Antibody variants against the MSP domain of yeast SCS2

The antibody Fv covered a surface made mostly of loops on the MSP domain of SCS2, the vesicle-associated membrane protein-associated protein of Saccharomyces cerevisiae. This surface combined phenylalanines and leucines with accessible backbone and side chains of both charges. All structures and changes in binding described here were computed, and none was measured.

Target sequence: AVEISPDVLVYKSPLTEQSTEYASISNNSDQTIAFKVKTTAPKFYCVRPNAAVVAPGETIQVQVIFLGLTEEPAADFKCRDKFLVITLPSPYDLNGKAVADVWSDLEAEFKQQAISKKIKVKYL

Starting design: VH: EVTLKESGPALVKPTQTLTLTCTFSGFTSSIDGIVVGWIRQPPGKALEWLANINWEDKKDYNPSLKNRLTISKDTSKNQVVLTMTNMDPVDTATYYCARLDALGFAVWGQGTMVTVSS VL: DIQMTQSPSSLSASVGDRVTITCLASEDIDYNLAWYQQKPGKAPKLLIYAGSYLRSGVPSRFSGSGSGTDYTLTISSLQPEDFATYYCQQGDSDHETFGGGTKVEIK

The predicted pose of the binder on its target:
């Protein structure tokens, strides 16, 4: 099975500085997968890698870099930012192509086997 | 303590190209990690957004002006540059640069007035 | 592109009055709405972000409300220093859009 964590990325004060949190994608299946990360707030985060393959038995860490705010937000501010991690089977050699180049082909063939997870963001 | 300042010509003739520079000072992290926008305001009129540039040089332009605008950044100089071609008297305005984050355009330059006339 | 319709375009009110200014977005902007105050000769100043949160230092007589396409700025008791033009701005899409502005004049 494919496991994606965490449910919530937590960024701690000071929110005025760039900071990095991590998402984890574990491929516990016997098949290579590809993943892609989408967000509702692409202007304000840098995601690295935002797409890649994960071999059977492998876990990959995804850096989710919060770029920082001009000033600390209100204490009761509820961040509405979300990430969506989508995985698809990727059983074929990419032959040096990037995941982005083959994503639509993988979707066309494998979308019924897609696994996705929404990840929320919280400020502390 | 982060400040922005616009610089460029106060007077431009019709058909000329306007080049405006936004310079950051007091900044403690790389300009490469922030979003900068340009906004203009003709005298007595509403604010009009022109362009943004983000951390991976993704550029977004006002669709009505897209063919006339170019935005770029030079991280070594802490500068963002806006170029607008084929200036016309209707482009007379105060031009602002501003830092955009999830709170909005929270830090603005003081603005620079650009007059387009013969 | 998301269009922002701001109303009224101008108003006059007395000190102490409750004032409301509205913005309608052409599509759901999911609280990605900011309000700015601009005094003559000055750059705009961010007052409210994410629909309803006051920026640090903004007086509590200012409040924002709304959701979806409909957003409102309220000044609960108008003061002489509130003479200004107010703008809304959506940040939901890659193309930022400002409303047409509301000029508030004190009687």
């Amino acid at each position: 099975a494919v496991e994606i964590s965490p449910d919530v990325l937590v960024y701690k004060s000071p929110l005025t500085e760039q900071s990095t949190e991590y998402a984890s994608i574990s491929n516990n299946s016997d098949q290579t997968i590809a993943f892609k990360v989408k967000t509702t707030a692409p202007k304000f985060y840098c995601v690295r890698p935002n797409a890649a393959v994960v071999a059977p038995g492998e876990t990959i860490q995804v850096q989710v870099i919060f770029l920082g705010l001009t000033e600390e937000p209100a204490a009761d501010f509820k961040c509405r930012d979300k990430f969506l991690v989508i995985t698809l089977p990727s059983p074929y050699d990419l032959n040096g192509k990037a995941v982005a180049d083959v994503w639509s082909d993988l979707e066309a063939e494998f979308k019924q086997q897609a696994i996705s997870k929404k990840i929320k963001v919280k400020y502390l | 303590e982060v400040t922005l300042k616009e610089s460029g010509p106060a007077l431009v003739k019709p058909t000329q190209t306007l080049t405006l520079t936004c310079t950051f000072s007091g900044f403690t992290s790389s300009i490469d990690g922030i979003v900068v926008g340009w906004i203009r305001q003709p005298p007595g009129k509403a604010l009009e957004w022109l362009a943004n540039i983000n951390w991976e040089d993704k550029k977004d332009y006002n669709p009505s002006l897209k063919n006339r605008l170019t935005i770029s950044k030079d991280t070594s100089k802490n500068q963002v540059v806006l170029t607008m071609t084929n200036m016309d008297p209707v482009d007379t305005a105060t031009y602002y640069c501003a830092r955009l984050d999830a709170l909005g355009f929270a830090v603005w330059g003081q603005g620079t007035m650009v007059t387009v006339s013969s | 592109d998301i269009q922002m319709t701001q109303s009224p375009s101008s108003l006059s009110a007395s000190v102490g009055d409750r004032v409301t200014i509205t913005c309608l977005a052409s599509e759901d902007i999911d609280y990605n709405l900011a309000w700015y105050q601009q005094k003559p000769g000055k750059a705009p100043k961010l007052l409210i972000y994410a629909g309803s949160y006051l920026r640090s230092g903004v007086p509590s007589r200012f409040s924002g409300s709304g959701s979806g396409t409909d957003y409102t700025l309220t000044i609960s008791s108008l003061q002489p220093e509130d003479f200004a033009t107010y703008y809304c701005q959506q940040g939901d899409s890659d193309h930022e859009t400002f409303g047409g502005g509301t000029k508030v004049e004190i009687k």

Numbering is sequential along each chain. Binder residues are marked VH or VL, and unmarked residues belong to the target. At the start, CDR-H3 lay against Phe44, Leu69 and Thr70, CDR-H2 against Cys46 and Leu67, and the VL loops met Lys43, Glu71, Phe77 and Arg80.

The first variant swapped VH serine 29 to lysine, VL tyrosine 31 to histidine and VL aspartate 94 to leucine. Predicted binding improved, and it became the running best. Two previously idle positions found partners: VH Lys29 formed a salt bridge with Glu17, and VL Leu94 rested against Lys43. VL His31 kept the tyrosine's contact with Arg80, while VH Glu56 gained a salt bridge with Arg48. The added charge pairs and nonpolar contact plausibly helped, although no swap was isolated.

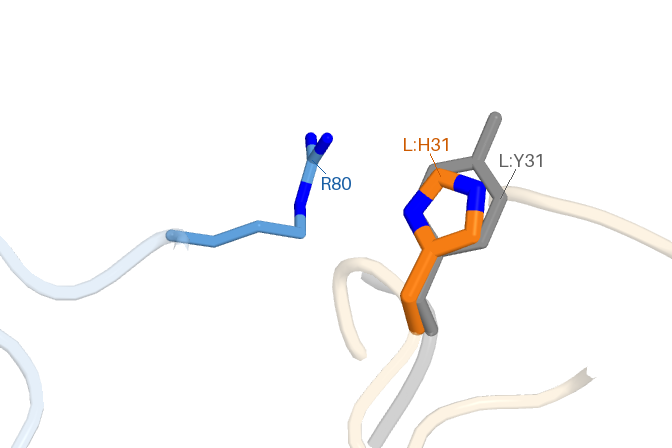
VL tyrosine 31 to histidine beside Arg80, with the old side chain gray, the new one orange and the target blue. Here and below, any dashes link polar atoms that lie close in one sampled model; the text follows the consensus of the predictions, so the two can differ.

Swapping VH aspartate 32 to asparagine, VH tryptophan 55 to phenylalanine and VL arginine 55 to lysine left predicted binding essentially unchanged, and the running best stood. VH position 32 had no lasting contact either way. The smaller ring of VH Phe55 still covered Cys46 and Leu67, exchanging Arg48 for Tyr45, and VL Lys55 preserved the salt bridge with Glu71.

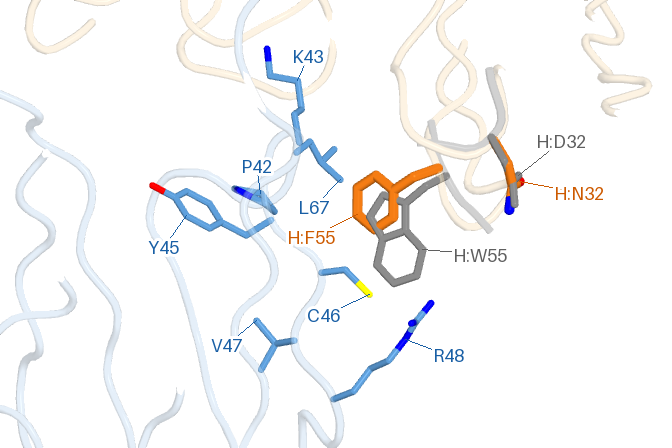
VH tryptophan 55 to phenylalanine and VH aspartate 32 to asparagine, with Tyr45, Cys46, Arg48 and Leu67.

Returning VL histidine 31 to tyrosine scored level with the running best and was not kept. Either ring lay against Arg80, which suggested that the earlier gain came from VH Lys29, VL Leu94 or both.

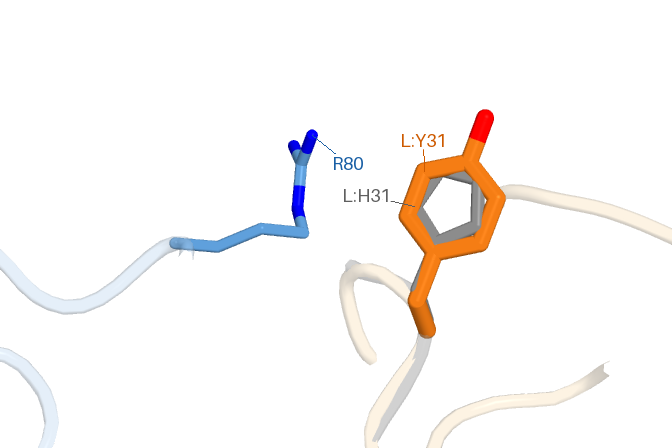
VL histidine 31 to tyrosine beside Arg80.

VH asparagine 54 to arginine, in CDR-H2, was computed to be favorable and was carried forward. The asparagine had only grazed Lys43, whereas the arginine lay against it. Since both partners were positive, any benefit from this contact presumably reflected reach and fit more than charge.

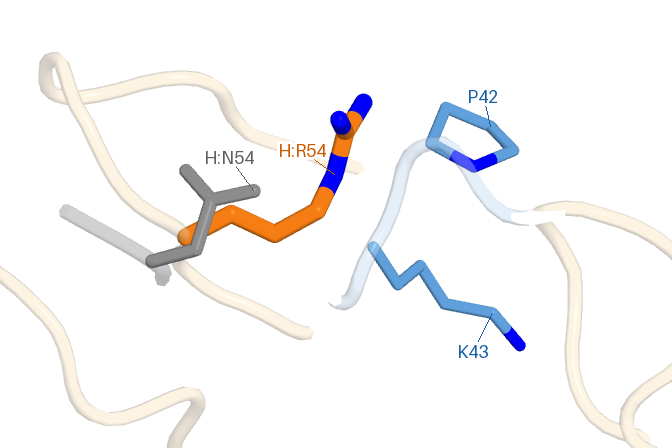
VH asparagine 54 to arginine near Pro42 and Lys43.

A variant combining VH glycine 33 to tryptophan, VH aspartate 101 to histidine and VH leucine 103 to arginine was far less likely to bind, by the model, and was dropped. VH Trp33 reached Cys46, Arg48 and Leu67. VH His101 bonded to the backbone from Gly68 to Thr70 but lost the aspartate's hydrogen bond to the Thr70 side chain. VH Arg103 left Leu69 for Phe44, Asp81 and Tyr123, and VH Leu100 lost Phe44. The new contacts apparently could not make up for disturbing CDR-H3.

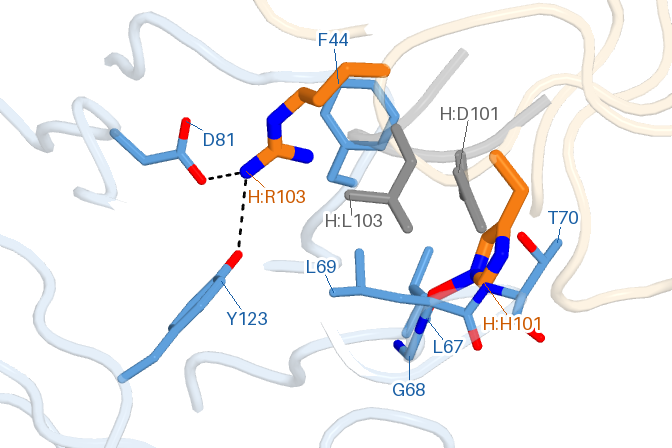
VH aspartate 101 to histidine and VH leucine 103 to arginine, with Phe44, Leu69, Thr70 and Asp81.

On its own, VH aspartate 101 to lysine scored far below the running best. The lysine bonded to the backbone of Thr16 and Leu69 but gave up the hydrogen bonds to Thr70, and VH Arg99 lost Thr70 too. A carboxylate can accept hydrogen bonds from both a backbone amide and a hydroxyl, whereas a charged lysine only donates, which probably explained the loss.

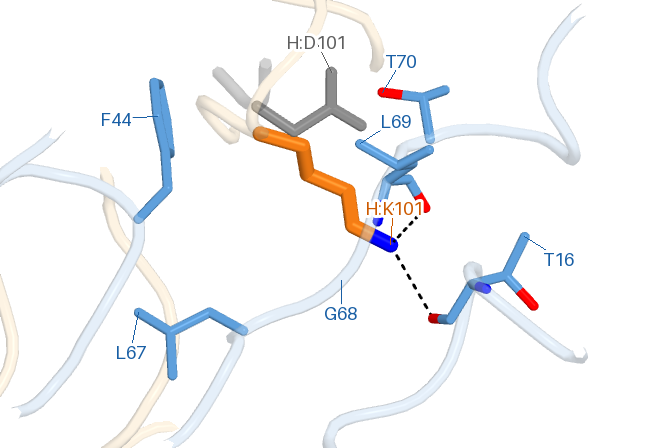
VH aspartate 101 to lysine, with Thr16, Leu69 and Thr70.

VH glycine 33 to tryptophan alone made no real difference to predicted binding and was set aside. The glycine had just skimmed Leu67, and the indole reached Gln18 and Cys46 without benefit. Bulk was tolerated here, pointing to the CDR-H3 swaps as the likelier trouble in the earlier combination.

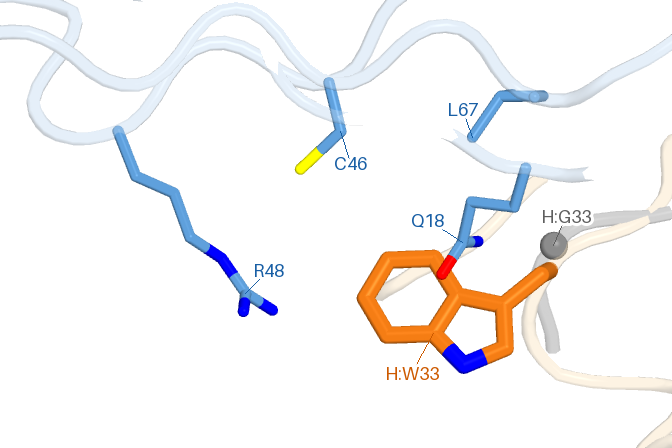
VH glycine 33 to tryptophan, with Gln18, Cys46 and Leu67.

Together, VH tryptophan 55 to proline, VH alanine 102 to lysine and VL histidine 31 to tyrosine gave a slightly better predicted binder, the new running best. VH Pro55 kept Cys46 and Leu67 while releasing Gln18 and Arg48, and VL Tyr31 stayed against Arg80. Where the alanine had met only Phe44, VH Lys102 also ran along Leu69 and formed a salt bridge with Asp81. A hydrocarbon stem with a charged tip suited that spot, but the small gain could not be assigned to it.

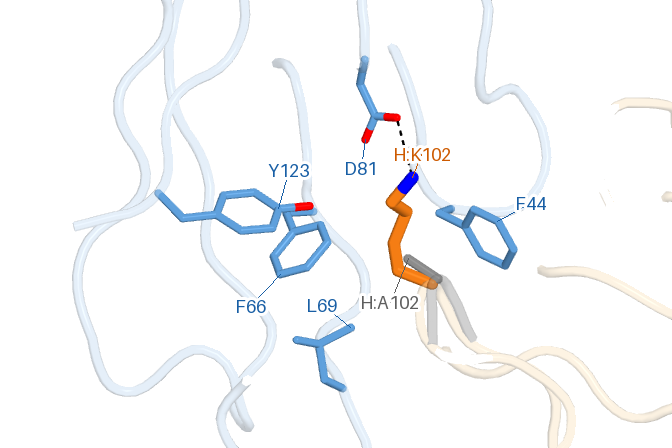
VH alanine 102 to lysine, with Phe44, Leu69 and Asp81.

With VH leucine 103 to histidine, predicted binding was about the same, so the leucine stayed. The ring held on to Leu69 and traded Glu71 for Phe77, seemingly an even exchange.

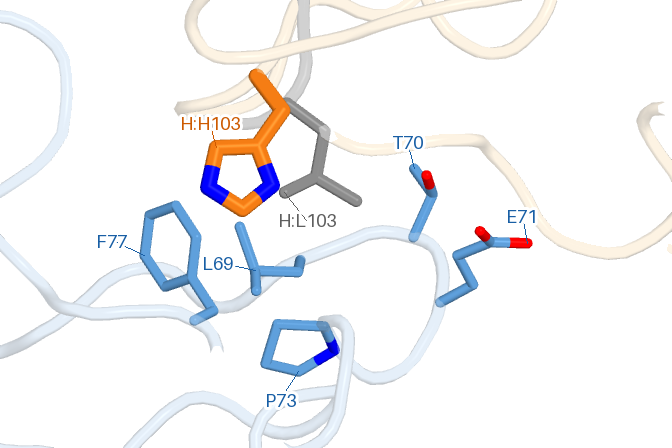
VH leucine 103 to histidine, with Leu69, Glu71 and Phe77.

VH aspartate 101 to phenylalanine reduced predicted binding. The ring lay against Leu69 and Thr70 but could not replace the aspartate's hydrogen bonds, and the salt bridge from VH Lys29 to Glu17 also disappeared. Nonpolar contact appeared to be a poor substitute for polar pairing with Thr70.

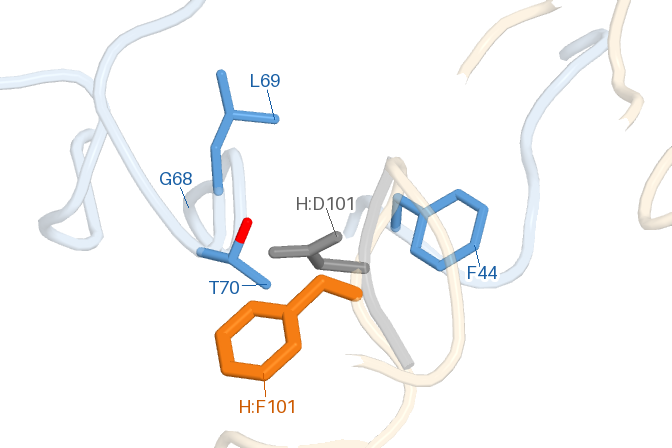
VH aspartate 101 to phenylalanine beside Leu69 and Thr70.

Swapping VL asparagine 32 to serine was computed to be neutral and was not adopted. Neither side chain made a persistent contact with the target from this CDR-L1 position.

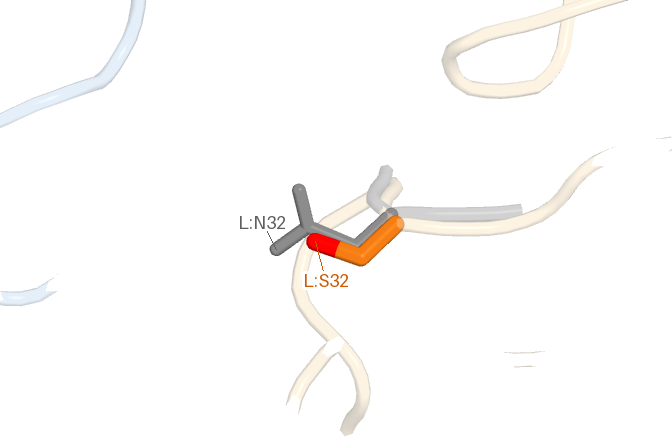
VL asparagine 32 to serine, with no target residue near enough to draw.

VL tyrosine 31 to histidine, made in the current running best, left predicted binding unchanged, and the tyrosine remained. Both flat rings again rested against Arg80 and seemed interchangeable.

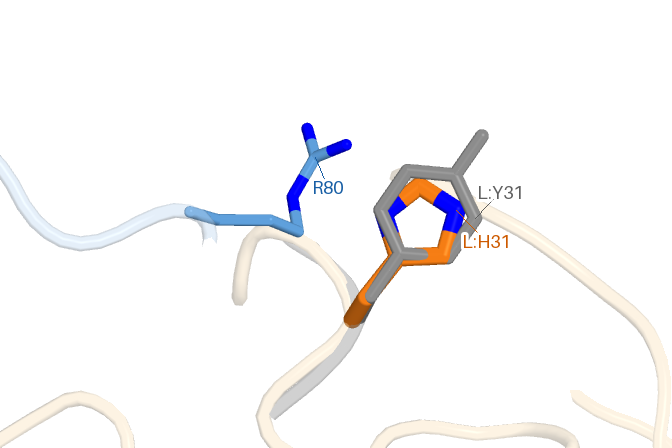
VL tyrosine 31 to histidine beside Arg80.

VH lysine 102 to threonine scored about level with the running best, which was retained. The threonine lost the Asp81 salt bridge and only brushed Phe44, Phe66, Leu69 and Tyr123. That bridge therefore seemed to add little, perhaps because pairing the charges barely repaid their removal from water.

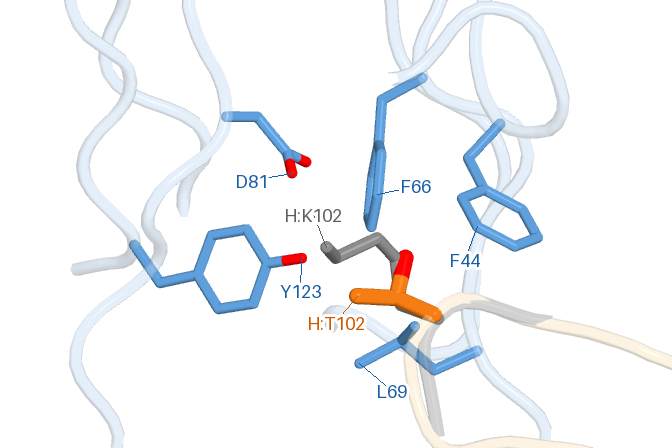
VH lysine 102 to threonine, with Phe44, Leu69 and Asp81.

The combination of VH lysine 29 to leucine, VH arginine 54 to alanine and VH leucine 103 to arginine was computed to be unfavorable. VH Leu29 lost the Glu17 salt bridge, and VH Ala54 lost the arginine's hydrogen bond to the Pro42 backbone and most of its contact with Lys43. VH Arg103 left Leu69 to bond with Thr70 and Glu71. The cost could not be divided among the swaps.

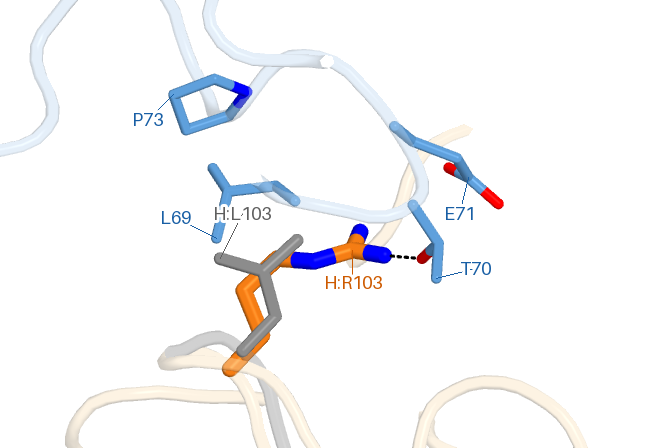
VH leucine 103 to arginine, with Leu69, Thr70 and Glu71.

Swapping VH leucine 100 to alanine, VH lysine 102 to isoleucine and VH leucine 103 to methionine produced a poorer predicted binder. VH Ala100 scarcely reached Phe44, and VH Met103 shifted from Leu69 toward Pro73. VH Ile102 lost Asp81 but added Phe77 and Tyr123. Losing the leucines' nonpolar contacts was a plausible cause, though this variant did not isolate it.

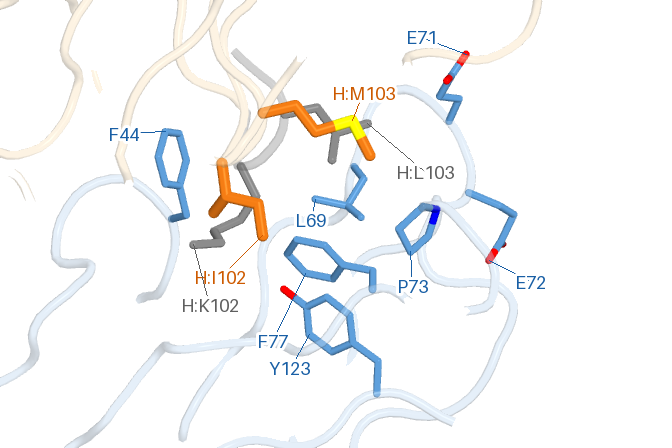
VH lysine 102 to isoleucine and VH leucine 103 to methionine, with Phe44, Leu69, Pro73 and Phe77.

A variant with VH glycine 33 to aspartate, VH lysine 102 to alanine and VH leucine 103 to glutamine was about as likely to bind, by the model, and was not carried forward. VH Asp33 remained at the fringe of Gln18 and Leu67. VH Ala102 kept Phe44 and VH Gln103 kept Leu69, which may have sufficed despite the loss of the salt bridges to Asp81 and Glu17.

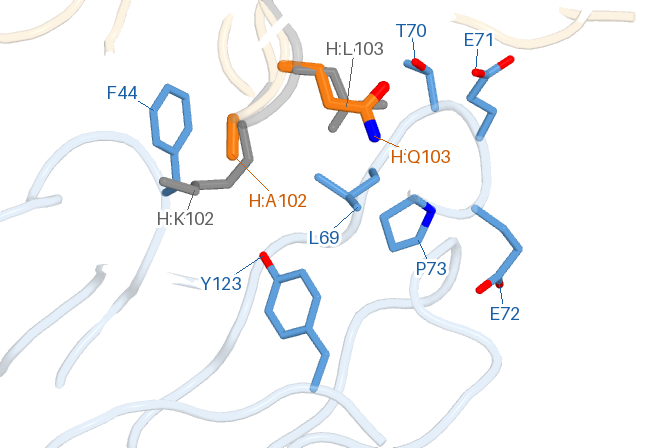
VH lysine 102 to alanine and VH leucine 103 to glutamine, with Phe44, Leu69 and Glu71.

VL tyrosine 53 to valine, in CDR-L2, had no clear effect on predicted binding, and the running best stood. The tyrosine had lain against Asp76 and Phe77 and bonded to the Lys78 backbone, while the valine hardly reached Ala74 and Phe77. The contacts did not explain why this loss was tolerated.

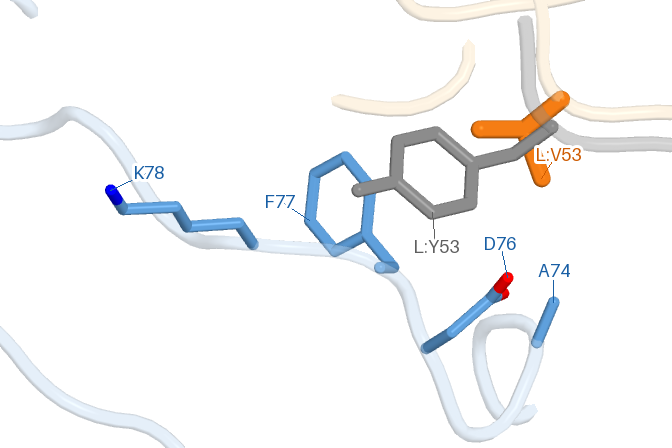
VL tyrosine 53 to valine, with Ala74, Asp76, Phe77 and Lys78.

VH arginine 54 to glycine scored alongside the running best and was not kept. Contacts with Pro42 and Lys43 vanished, while VH Lys29 gained the Thr16 backbone and VH Glu56 gained Cys46. These may have compensated, or the arginine's earlier advantage may have depended on its surroundings, which then included VH Trp55.

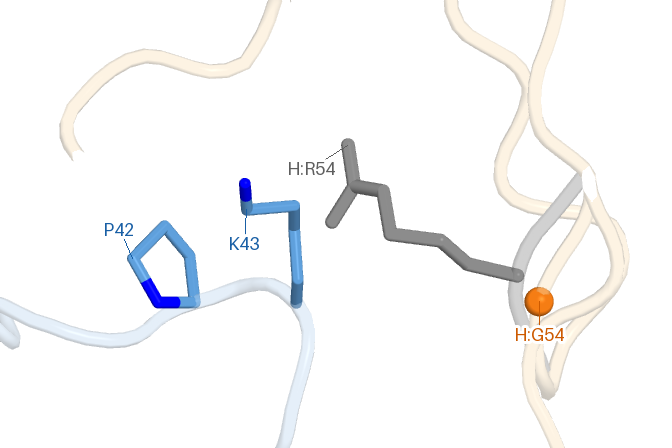
VH arginine 54 to glycine near Pro42 and Lys43.

The best design overall differed from the start by VH Lys29, VH Arg54, VH Pro55, VH Lys102 and VL Leu94. It was a far better predicted binder than the start, and its interface was modelled with confidence.

Final design: VH: EVTLKESGPALVKPTQTLTLTCTFSGFTKSIDGIVVGWIRQPPGKALEWLANIRPEDKKDYNPSLKNRLTISKDTSKNQVVLTMTNMDPVDTATYYCARLDKLGFAVWGQGTMVTVSS VL: DIQMTQSPSSLSASVGDRVTITCLASEDIDYNLAWYQQKPGKAPKLLIYAGSYLRSGVPSRFSGSGSGTDYTLTISSLQPEDFATYYCQQGDSLHETFGGGTKVEIK

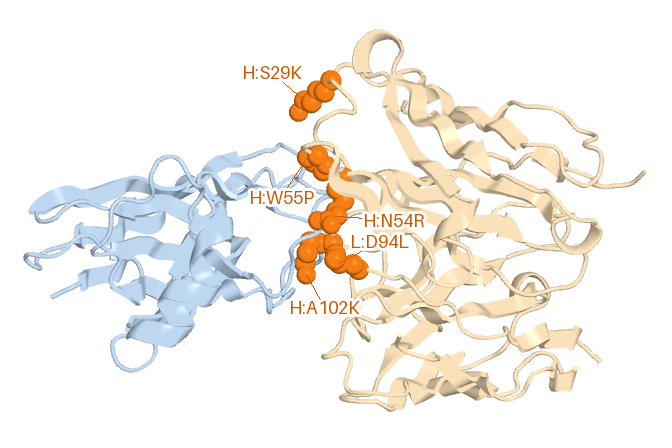
The final complex, with the target pale blue, the binder pale orange and side chains that differ from the start as orange spheres.

The predictions most clearly favored aspartate at VH 101, hydrogen bonded to the backbone and side chain of Thr70. Around it, they favored keeping Phe44 and Leu69 covered, with leucine at VH 100 and leucine, histidine or glutamine at VH 103, while VH 102 accepted lysine, threonine or alanine. Lysine at VH 29 near Glu17 and leucine at VL 94 against Lys43 were favorable as a pair. Arginine at VH 54 scored above asparagine, although glycine later did as well. Either ring tried at VL 31 suited Arg80, and neither VH 55 nor VL 53 needed a large aromatic. The salt bridges from VL Asp30 to Arg80 and VL Glu96 to Lys43 persisted but were never tested. The predictions argued against basic or aromatic replacements for VH Asp101 and, from combined swaps only, against arginine at VH 103 or pulling the CDR-H3 leucine positions away from Phe44 and Leu69.